Side-chain substitutions in a minibinder against an SCP2 domain protein

The target was an SCP2 sterol-binding domain-containing protein from Candidatus Methanoliparales.

Target sequence: MAEAKDLIEKLVEEGNKVDAAKAALKGFAGKVIGFELEGEDPKTMGIKVADDGSGTFVEGDIGATVFTIVADGEYWVKVMKGEEDVMKGFMSKKYSIKGNMMQATKLQSLFKIIKL

Starting minibinder sequence: SPEQKYLYIIINKEDADNPLYELEVEGKEVTDEQLEEAEEAARKKKDELVDAGEDAEDLFLLFGEVDDDGEPTWTAVN

Co-folded model of the target and the binder:
């Protein structure tokens, strides 16, 4: 089973090739989407979003984020593969969110566009 | 030991940056009973907001544990 870090890197790579994925991320232009994932090394990583909605994978000291997903890495793999809905998982207490939690729901659109 | 700080907030998903309600619980030894009382108060407030016309499907009651830098980590309250 792929590690969550590998899937986030793949999400960024594939998303940069797809106009709909970049459109889904444009609302985060100039900002970082963060992840703190138990079981990963380093735990802290993110997606830095450019003005056109393209992303760059970053890890370690990622700076300030719009929101940060705080989850077990194995759980987040399921979310990224579409096996769990972002909002439903949060409401079921499967993970927590630092920062603007409502913006995190927009990740579901990206996961539907880029099938991992 | 350092001060503990917890939040109960109610947000409308359409305007999440402006909570409709915020209740803070803080102290050096915050007890489960203190948090249960705060949660009950927040649930009553949510019911009042719905009775006053808020759409229940838009309202989220959230629990936040506030770190030393003042940033909360949110979980849902059912």
């Amino acid at each position: 089973m792929a590690e969550a870090k590998d899937l986030i890197e793949k999400l960024v790579e594939e998303g940069n090739k797809v106009d709909a994925a970049k459109a889904a991320l444009k609302g985060f232009a100039g900002k970082v989407i963060g992840f703190e994932l138990e079981g990963e090394d380093p735990k802290t990583m993110g997606i830095k979003v450019a003005d056109d909605g393209s992303g760059t994978f970053v890890e370690g000291d990622i700076g300030a984020t719009v929101f940060t997903i705080v989850a077990d890495g194995e759980y987040w793999v399921k979310v990224m593969k579409g096996e769990e809905d972002v909002m439903k998982g949060f409401m079921s207490k499967k993970y927590s969110i630092k920062g603007n939690m409502m913006q995190a729901t927009k990740l579901q659109s990206l996961f539907k566009i880029i099938k991992l | 030991s350092p001060e503990q700080k917890y939040l109960y907030i109610i947000i409308n998903k359409e305007d999440a940056d402006n909570p409709l309600y915020e209740l803070e619980v803080e102290g050096k030894e915050v007890t489960d009973e203190q948090l249960e009382e705060a949660e009950e108060a927040a649930r009553k407030k949510k019911d009042e907001l719905v009775d006053a016309g808020e759409d229940a499907e838009d309202l989220f009651l959230l629990f936040g544990e506030v770190d030393d830098d003042g940033e909360p980590t949110w979980t849902a309250v059912n």

All structures and binding outcomes described here were computed, and none was measured.

The first variant changed binder isoleucine 11, on the first strand, and lysine 13, in the following loop, to leucine. Both had rested against target Met102. There was reason to expect much stronger binding from the pair, and the variant became the parent, the design on which further substitutions were made. Leu11 stayed on target Met102, while Leu13 reached Met87 and Thr105. Binder Ala16 shifted from target Met102 to Thr105, and binder Asp17 formed a salt bridge with target Lys106. A nonpolar side chain probably suited this methionine-rich surface better than lysine, although neither substitution was tested alone.

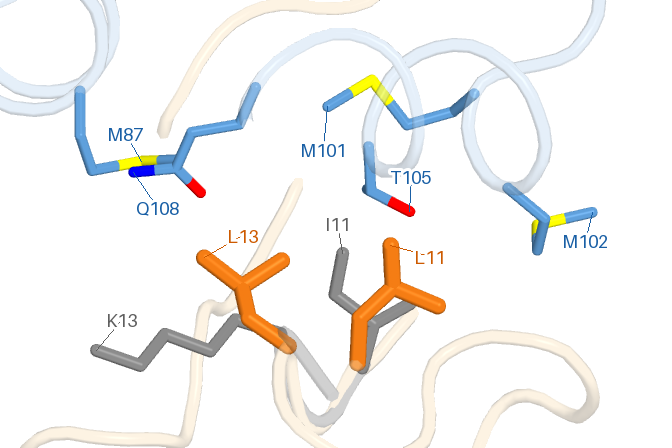
Isoleucine 11 and lysine 13 to leucine near target Met87, Met102 and Thr105, with old side chains gray, new ones orange and target residues blue. The close-ups each come from a single predicted structure, whose polar contacts are dashed; a bond that most other predictions lack is treated as absent in the text.

Binder alanine 16, a loop residue touching target Thr105, was changed to leucine. This variant was predicted to bind far less avidly than the parent and was dropped. Leu16 still met target Thr105, but binder Leu13 lost its contact there and the salt bridge to target Lys106 disappeared. The larger side chain may have crowded the loop, at a cost that new contacts along the binder's fourth strand did not repay.

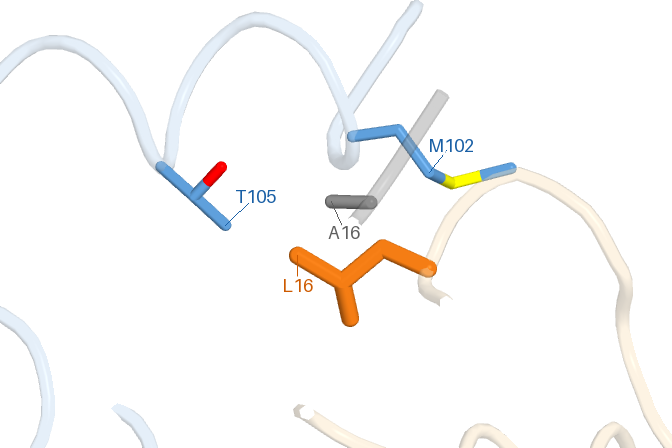
Alanine 16 to leucine, beside target Met102 and Thr105.

On the binder's third strand, phenylalanine 60, which lay against target Met87 and Met91, was changed to leucine. The computed affinity rose, and this variant became the parent. Leu60 contacted target Phe90 and Met91, and binder Ala76 gained a backbone hydrogen bond to target Lys93. The smaller, still hydrophobic side chain perhaps let the sheet settle better against the target helix.

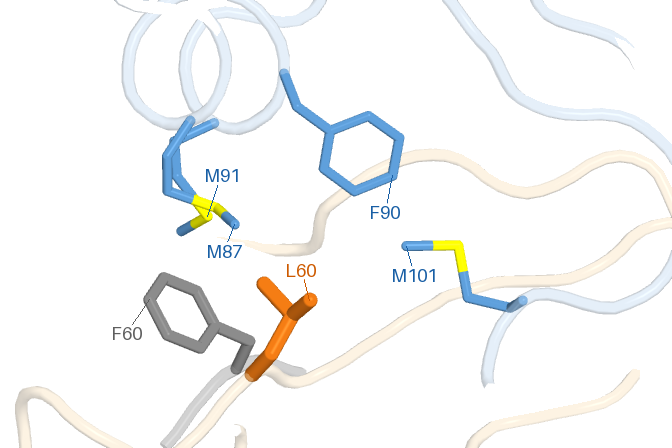
Phenylalanine 60 to leucine, among target Met87, Phe90, Met91 and Met101.

On the binder's fourth strand, threonine 75 was changed to asparagine and alanine 76 to aspartate. The threonine had grazed target Phe90 and Ser96, and the alanine had sat on Phe90 and Met91. In the modelled complex this was a strongly affinity-reducing change, and it was not kept. Asn75 hydrogen-bonded to target Ser96 and Asp76 retained the alanine's contacts, but binder Pro19 and Leu60 parted from target Met102 and Met91, respectively. Burying a carboxylate against nonpolar side chains was a plausible cause, though the asparagine may have contributed.

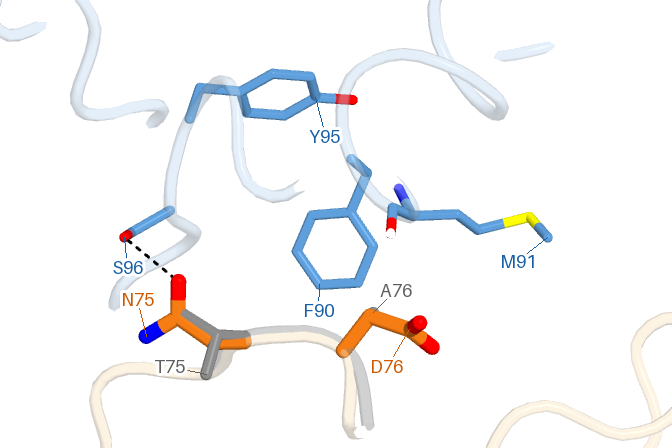
Threonine 75 to asparagine and alanine 76 to aspartate, near target Phe90, Met91 and Ser96.

The next variant changed binder glycine 27, on the second strand and without a stable target contact, to glutamate, and the lightly engaged threonine 75 to isoleucine. Predicted binding held steady, and the parent was retained. Glu27 found no partner, and Ile75 only brushed target Phe90, Lys93 and Ser96, apparently burying too little surface to matter.

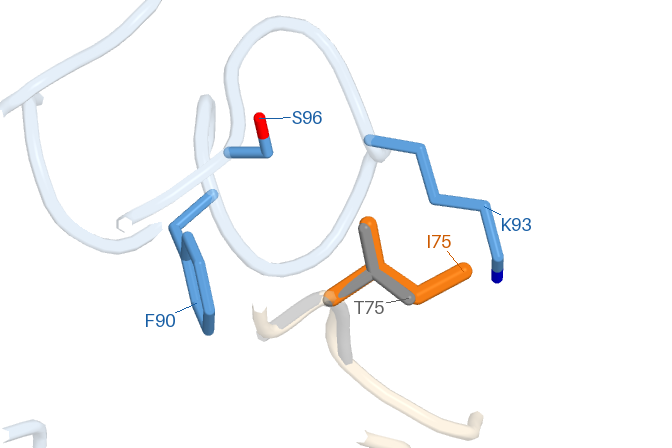
Threonine 75 to isoleucine, near target Phe90, Lys93 and Ser96.

Glycine 27 to glutamate was then combined with arginine 43 to lysine, in the binder's helix, and valine 77 to glutamine, near its C terminus. Of the old residues, only the valine had reached the target, skimming Lys93. Carrying these substitutions, the binder was predicted to be about as strong as the parent, which stayed in place. Gln77 skimmed the same lysine, the other two remained unengaged, and binder Asn78 gained a contact with target Met91 that seemed to add little.

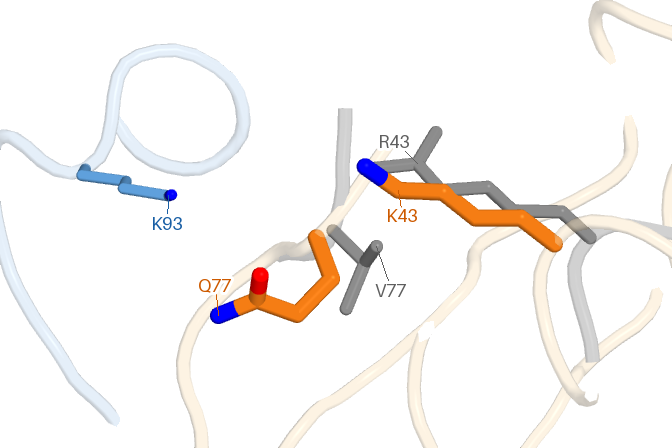
Valine 77 to glutamine and arginine 43 to lysine, with target Lys93.

Binder leucine 11, which leaned on target Met102, was changed to valine. There was reason to expect much weaker binding, and leucine was kept. Val11 made no lasting target contact. Binder Leu13 also lost target Met87 and Thr105, and binder Ala16 slid from target Thr105 back to Met102. The shorter, beta-branched side chain probably lacked the reach to hold the neighbouring loop in position.

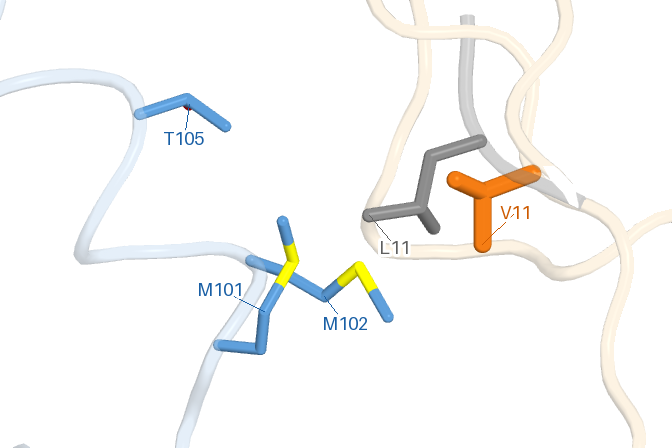
Leucine 11 to valine, near target Met101, Met102 and Thr105.

Binder valine 77, at the fringe of target Lys93, was changed to glutamine on its own. The variant was expected to bind about as well as the parent and was not adopted. Gln77 again made only glancing contact, and binder Asn78 again met target Met91, suggesting a peripheral position that tolerated either side chain.

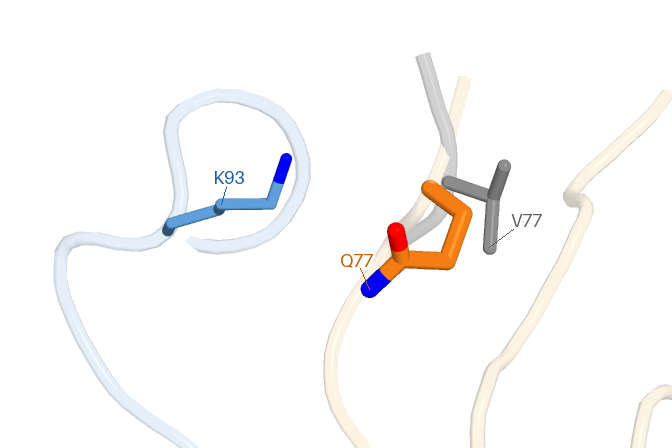
Valine 77 to glutamine, beside target Lys93.

Glutamate 36, in the binder's helix, was changed to aspartate, and phenylalanine 63, on its third strand, to glutamine. Neither had engaged the target. The computed affinity stayed where it was, and the parent was unchanged. The new residues also stayed clear of the target, which presumably explained why even the loss of an aromatic ring mattered so little.

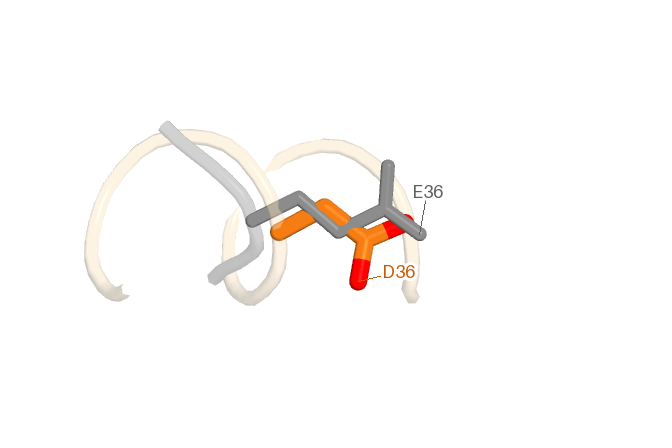
Glutamate 36 to aspartate, with no target residue near enough to be drawn.

Binder leucine 62 was changed to alanine and alanine 76 to proline. The leucine, on the third strand, had contacted target Phe90 and Met101, while the alanine had touched Phe90 and Met91 and hydrogen-bonded through its backbone to Lys93. The pair was modelled as affinity-reducing and was set aside. Ala62 fell out of contact, and Pro76 touched the alanine's partners without the hydrogen bond. New contacts from binder Ile9, Pro72 and Thr73 did not compensate. Proline lacks an amide hydrogen and fits strands poorly, a possible cause that this variant did not isolate.

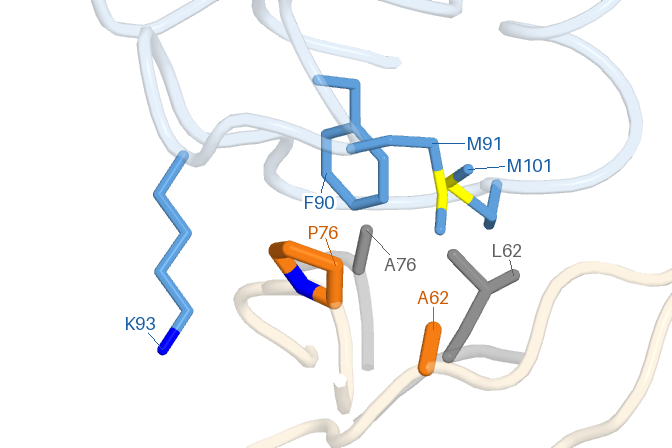
Leucine 62 to alanine and alanine 76 to proline, near target Phe90, Met91, Lys93 and Met101.

Another variant changed binder leucine 13 to glutamate, leucine 62 to phenylalanine and valine 77 to proline. On the target, the first had covered Met87 and Thr105, the second had met Phe90 and Met101, and the third had grazed Lys93. Predicted binding was far lower, and the parent stood. Phe62 and Pro77 kept their predecessors' partners, but Glu13 disengaged. Binder Leu60 lost target Phe90 and Met91, and binder Glu71 lost target Lys98, although binder Asn78 gained a hydrogen bond to target Lys93. A charge at a nonpolar site and crowding by the new ring could both have contributed.

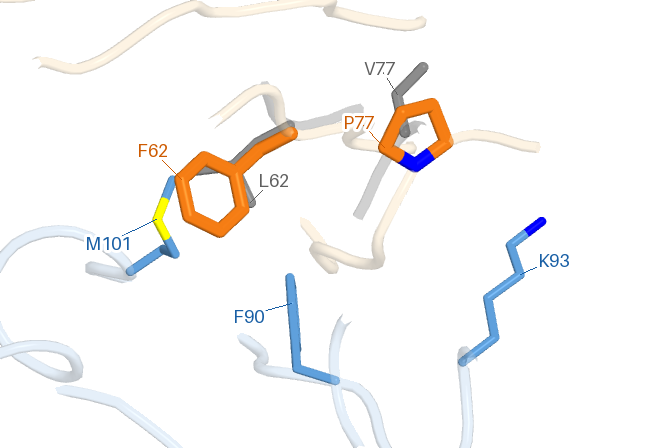
Leucine 62 to phenylalanine and valine 77 to proline, near target Phe90, Lys93 and Met101.

Binder leucine 11 was changed to valine together with leucine 13 to tryptophan. Between them, the leucines had covered target Met102, Met87 and Thr105. The resulting binder was predicted to be much weaker than the parent and was discarded. Val11 did reach target Met102 this time, but Trp13 held only Met87. Binder Pro19 left target Met102, and binder Ala76 lost its hydrogen bond. Valine alone had already been costly, so the tryptophan's share remained uncertain.

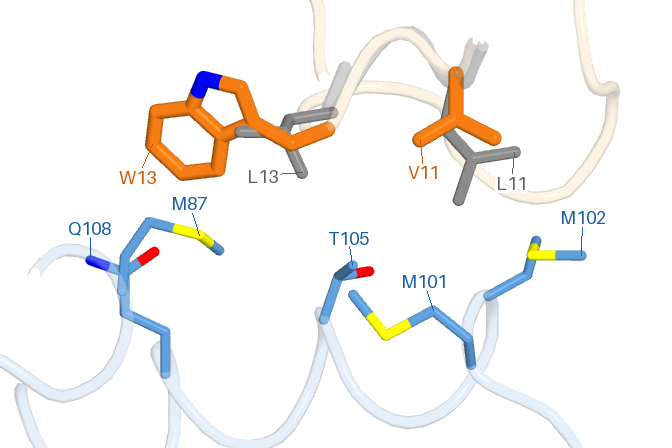
Leucine 11 to valine and leucine 13 to tryptophan, near target Met87, Met102 and Thr105.

Leucine 62 to alanine was next paired with glutamate 71 to isoleucine, on the binder's fourth strand. The leucine had lain on target Phe90 and Met101, and the glutamate on Lys98 and Gly99. In the modelled complex this was an affinity-enhancing change, and the variant became the parent. Ile71 lay against target Lys98, Ala62 kept Phe90, and binder Ile9 and Leu60 took up target Met101. Leu60 lost target Met91, and the hydrogen bond from binder Ala76 disappeared. Isoleucine may have suited the lysine's hydrocarbon stem while alanine let its neighbours repack, but the two effects were not separated.

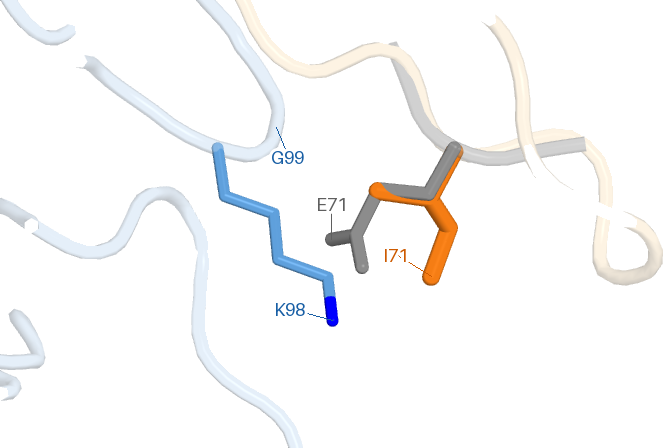
Glutamate 71 to isoleucine, beside target Lys98 and Gly99.

Binder glycine 27 was changed to glutamate, phenylalanine 63 to glutamine and threonine 75 to tryptophan. Only the threonine had touched the target, lightly, at Phe90 and Ser96. Predicted binding was higher, and all three substitutions were carried forward. Trp75 spread across target Lys93, Tyr95 and Ser96, and binder Leu60 regained target Met91, while Glu27 and Gln63 remained out of contact. The broad indole ring offered the most visible explanation, though it was never introduced alone.

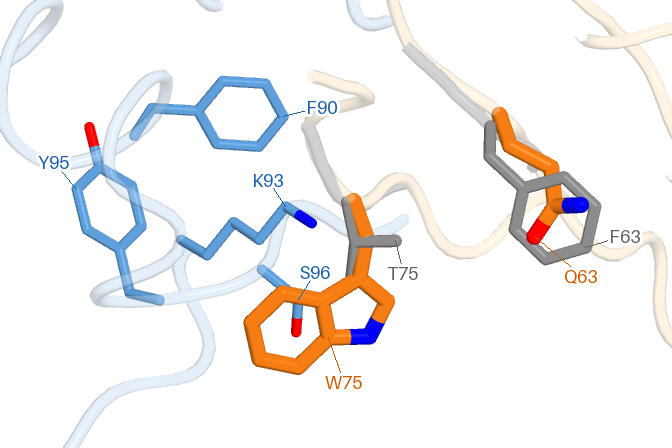
Threonine 75 to tryptophan and phenylalanine 63 to glutamine, with target Lys93, Tyr95 and Ser96.

The binder's terminal asparagine 78, in slight contact with target Lys93, was changed to aspartate. There was reason to expect neither stronger nor weaker binding, and asparagine was retained. Asp78 formed a salt bridge with that lysine, but at a mobile chain end the attraction may only have offset the cost of shedding water.

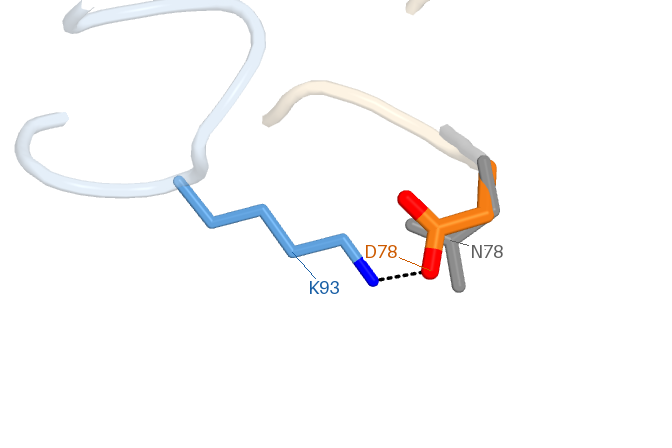
Asparagine 78 to aspartate, beside target Lys93.

Binder leucine 11 was changed to glutamine, proline 72 to aspartate and threonine 73 to asparagine. The leucine had rested on target Met102. On the fourth strand, the proline had lain against target Gly99 and shared a backbone hydrogen bond with it, while the threonine had skimmed Ser96, Ile97 and Lys98. The variant was expected to bind far less avidly than the parent and was rejected. Gln11 still touched target Met102, Asp72 kept only the hydrogen bond, and Asn73 met target Lys98. Binder Ala16, Leu60 and Ala62 lost target Thr105, Met91 and Phe90, respectively. Polar groups at formerly nonpolar contacts probably loosened the wider interface.

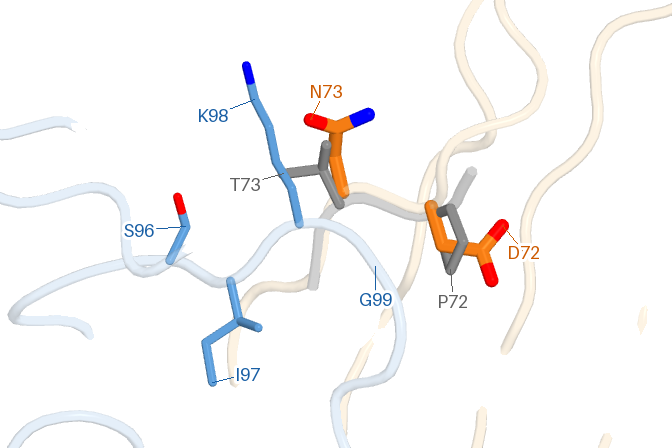
Proline 72 to aspartate and threonine 73 to asparagine, along target Ser96 to Gly99.

Binder aspartate 15, in a loop, was changed to asparagine, lysine 45, in the helix, to arginine, and tryptophan 75 to isoleucine. Only the tryptophan had engaged the target, at Lys93, Tyr95 and Ser96. The computed affinity stayed about where it was, and the parent was kept. Ile75 merely brushed target Phe90 and Ser96, binder Leu11 gained target Met101, and the salt bridge to target Lys106 was lost. These contacts did not explain the outcome, which cast doubt on any need for tryptophan.

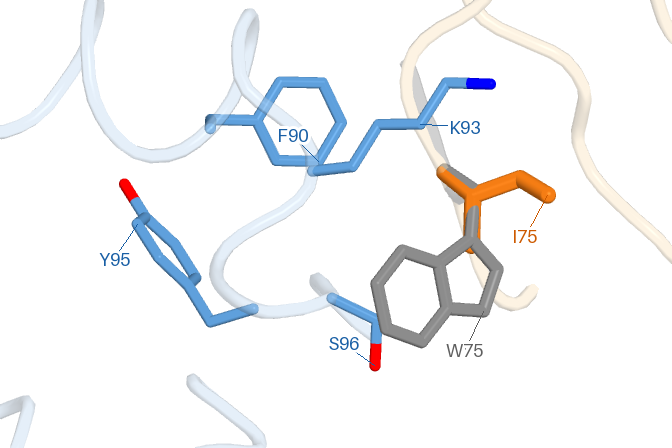
Tryptophan 75 to isoleucine, near target Phe90, Lys93, Tyr95 and Ser96.

The best design overall carried Leu11, Leu13, Glu27, Leu60, Ala62, Gln63, Ile71 and Trp75. Its interface was modelled with confidence, and it was predicted to bind far better than the starting design.

Final sequence: SPEQKYLYIILNLEDADNPLYELEVEEKEVTDEQLEEAEEAARKKKDELVDAGEDAEDLLLAQGEVDDDGIPTWWAVN

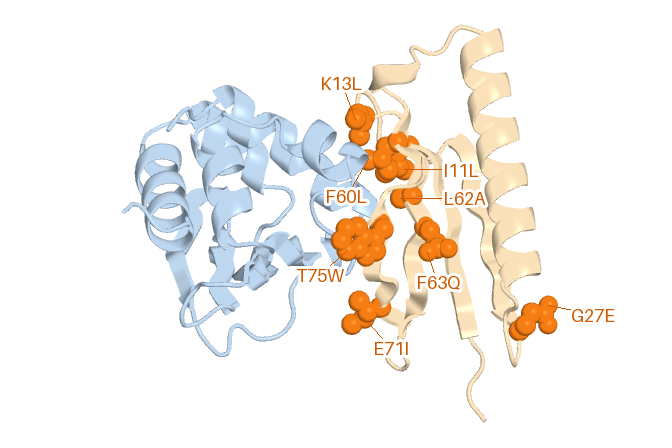
The final complex, with the target pale blue, the binder pale orange and the substituted side chains as orange spheres.

The predictions favored a binder that covered the target's methionine-rich helices with nonpolar side chains of moderate size. Binder Leu11 met target Met102, Leu13 met Met87 and Thr105, and Leu60 met Phe90, Met91 and Met101, with support from binder Ile9 and Pro19. Alanine suited binder positions 16 and 76, and also 62 when paired with Ile71. The predictions likewise favored keeping the edge-strand pairing, in which binder Pro72 and Trp74 made backbone hydrogen bonds to target Gly99 and Ile97, while Trp74 also lay against target Phe90, Ile97 and Met101.

They disfavored valine at binder position 11, leucine at 16, and combinations that put polar or charged residues at 11, 13, 72 or 76, or proline at 76. Binder positions 75, 77 and 78 were more permissive, and an added salt bridge at the rim brought no predicted gain.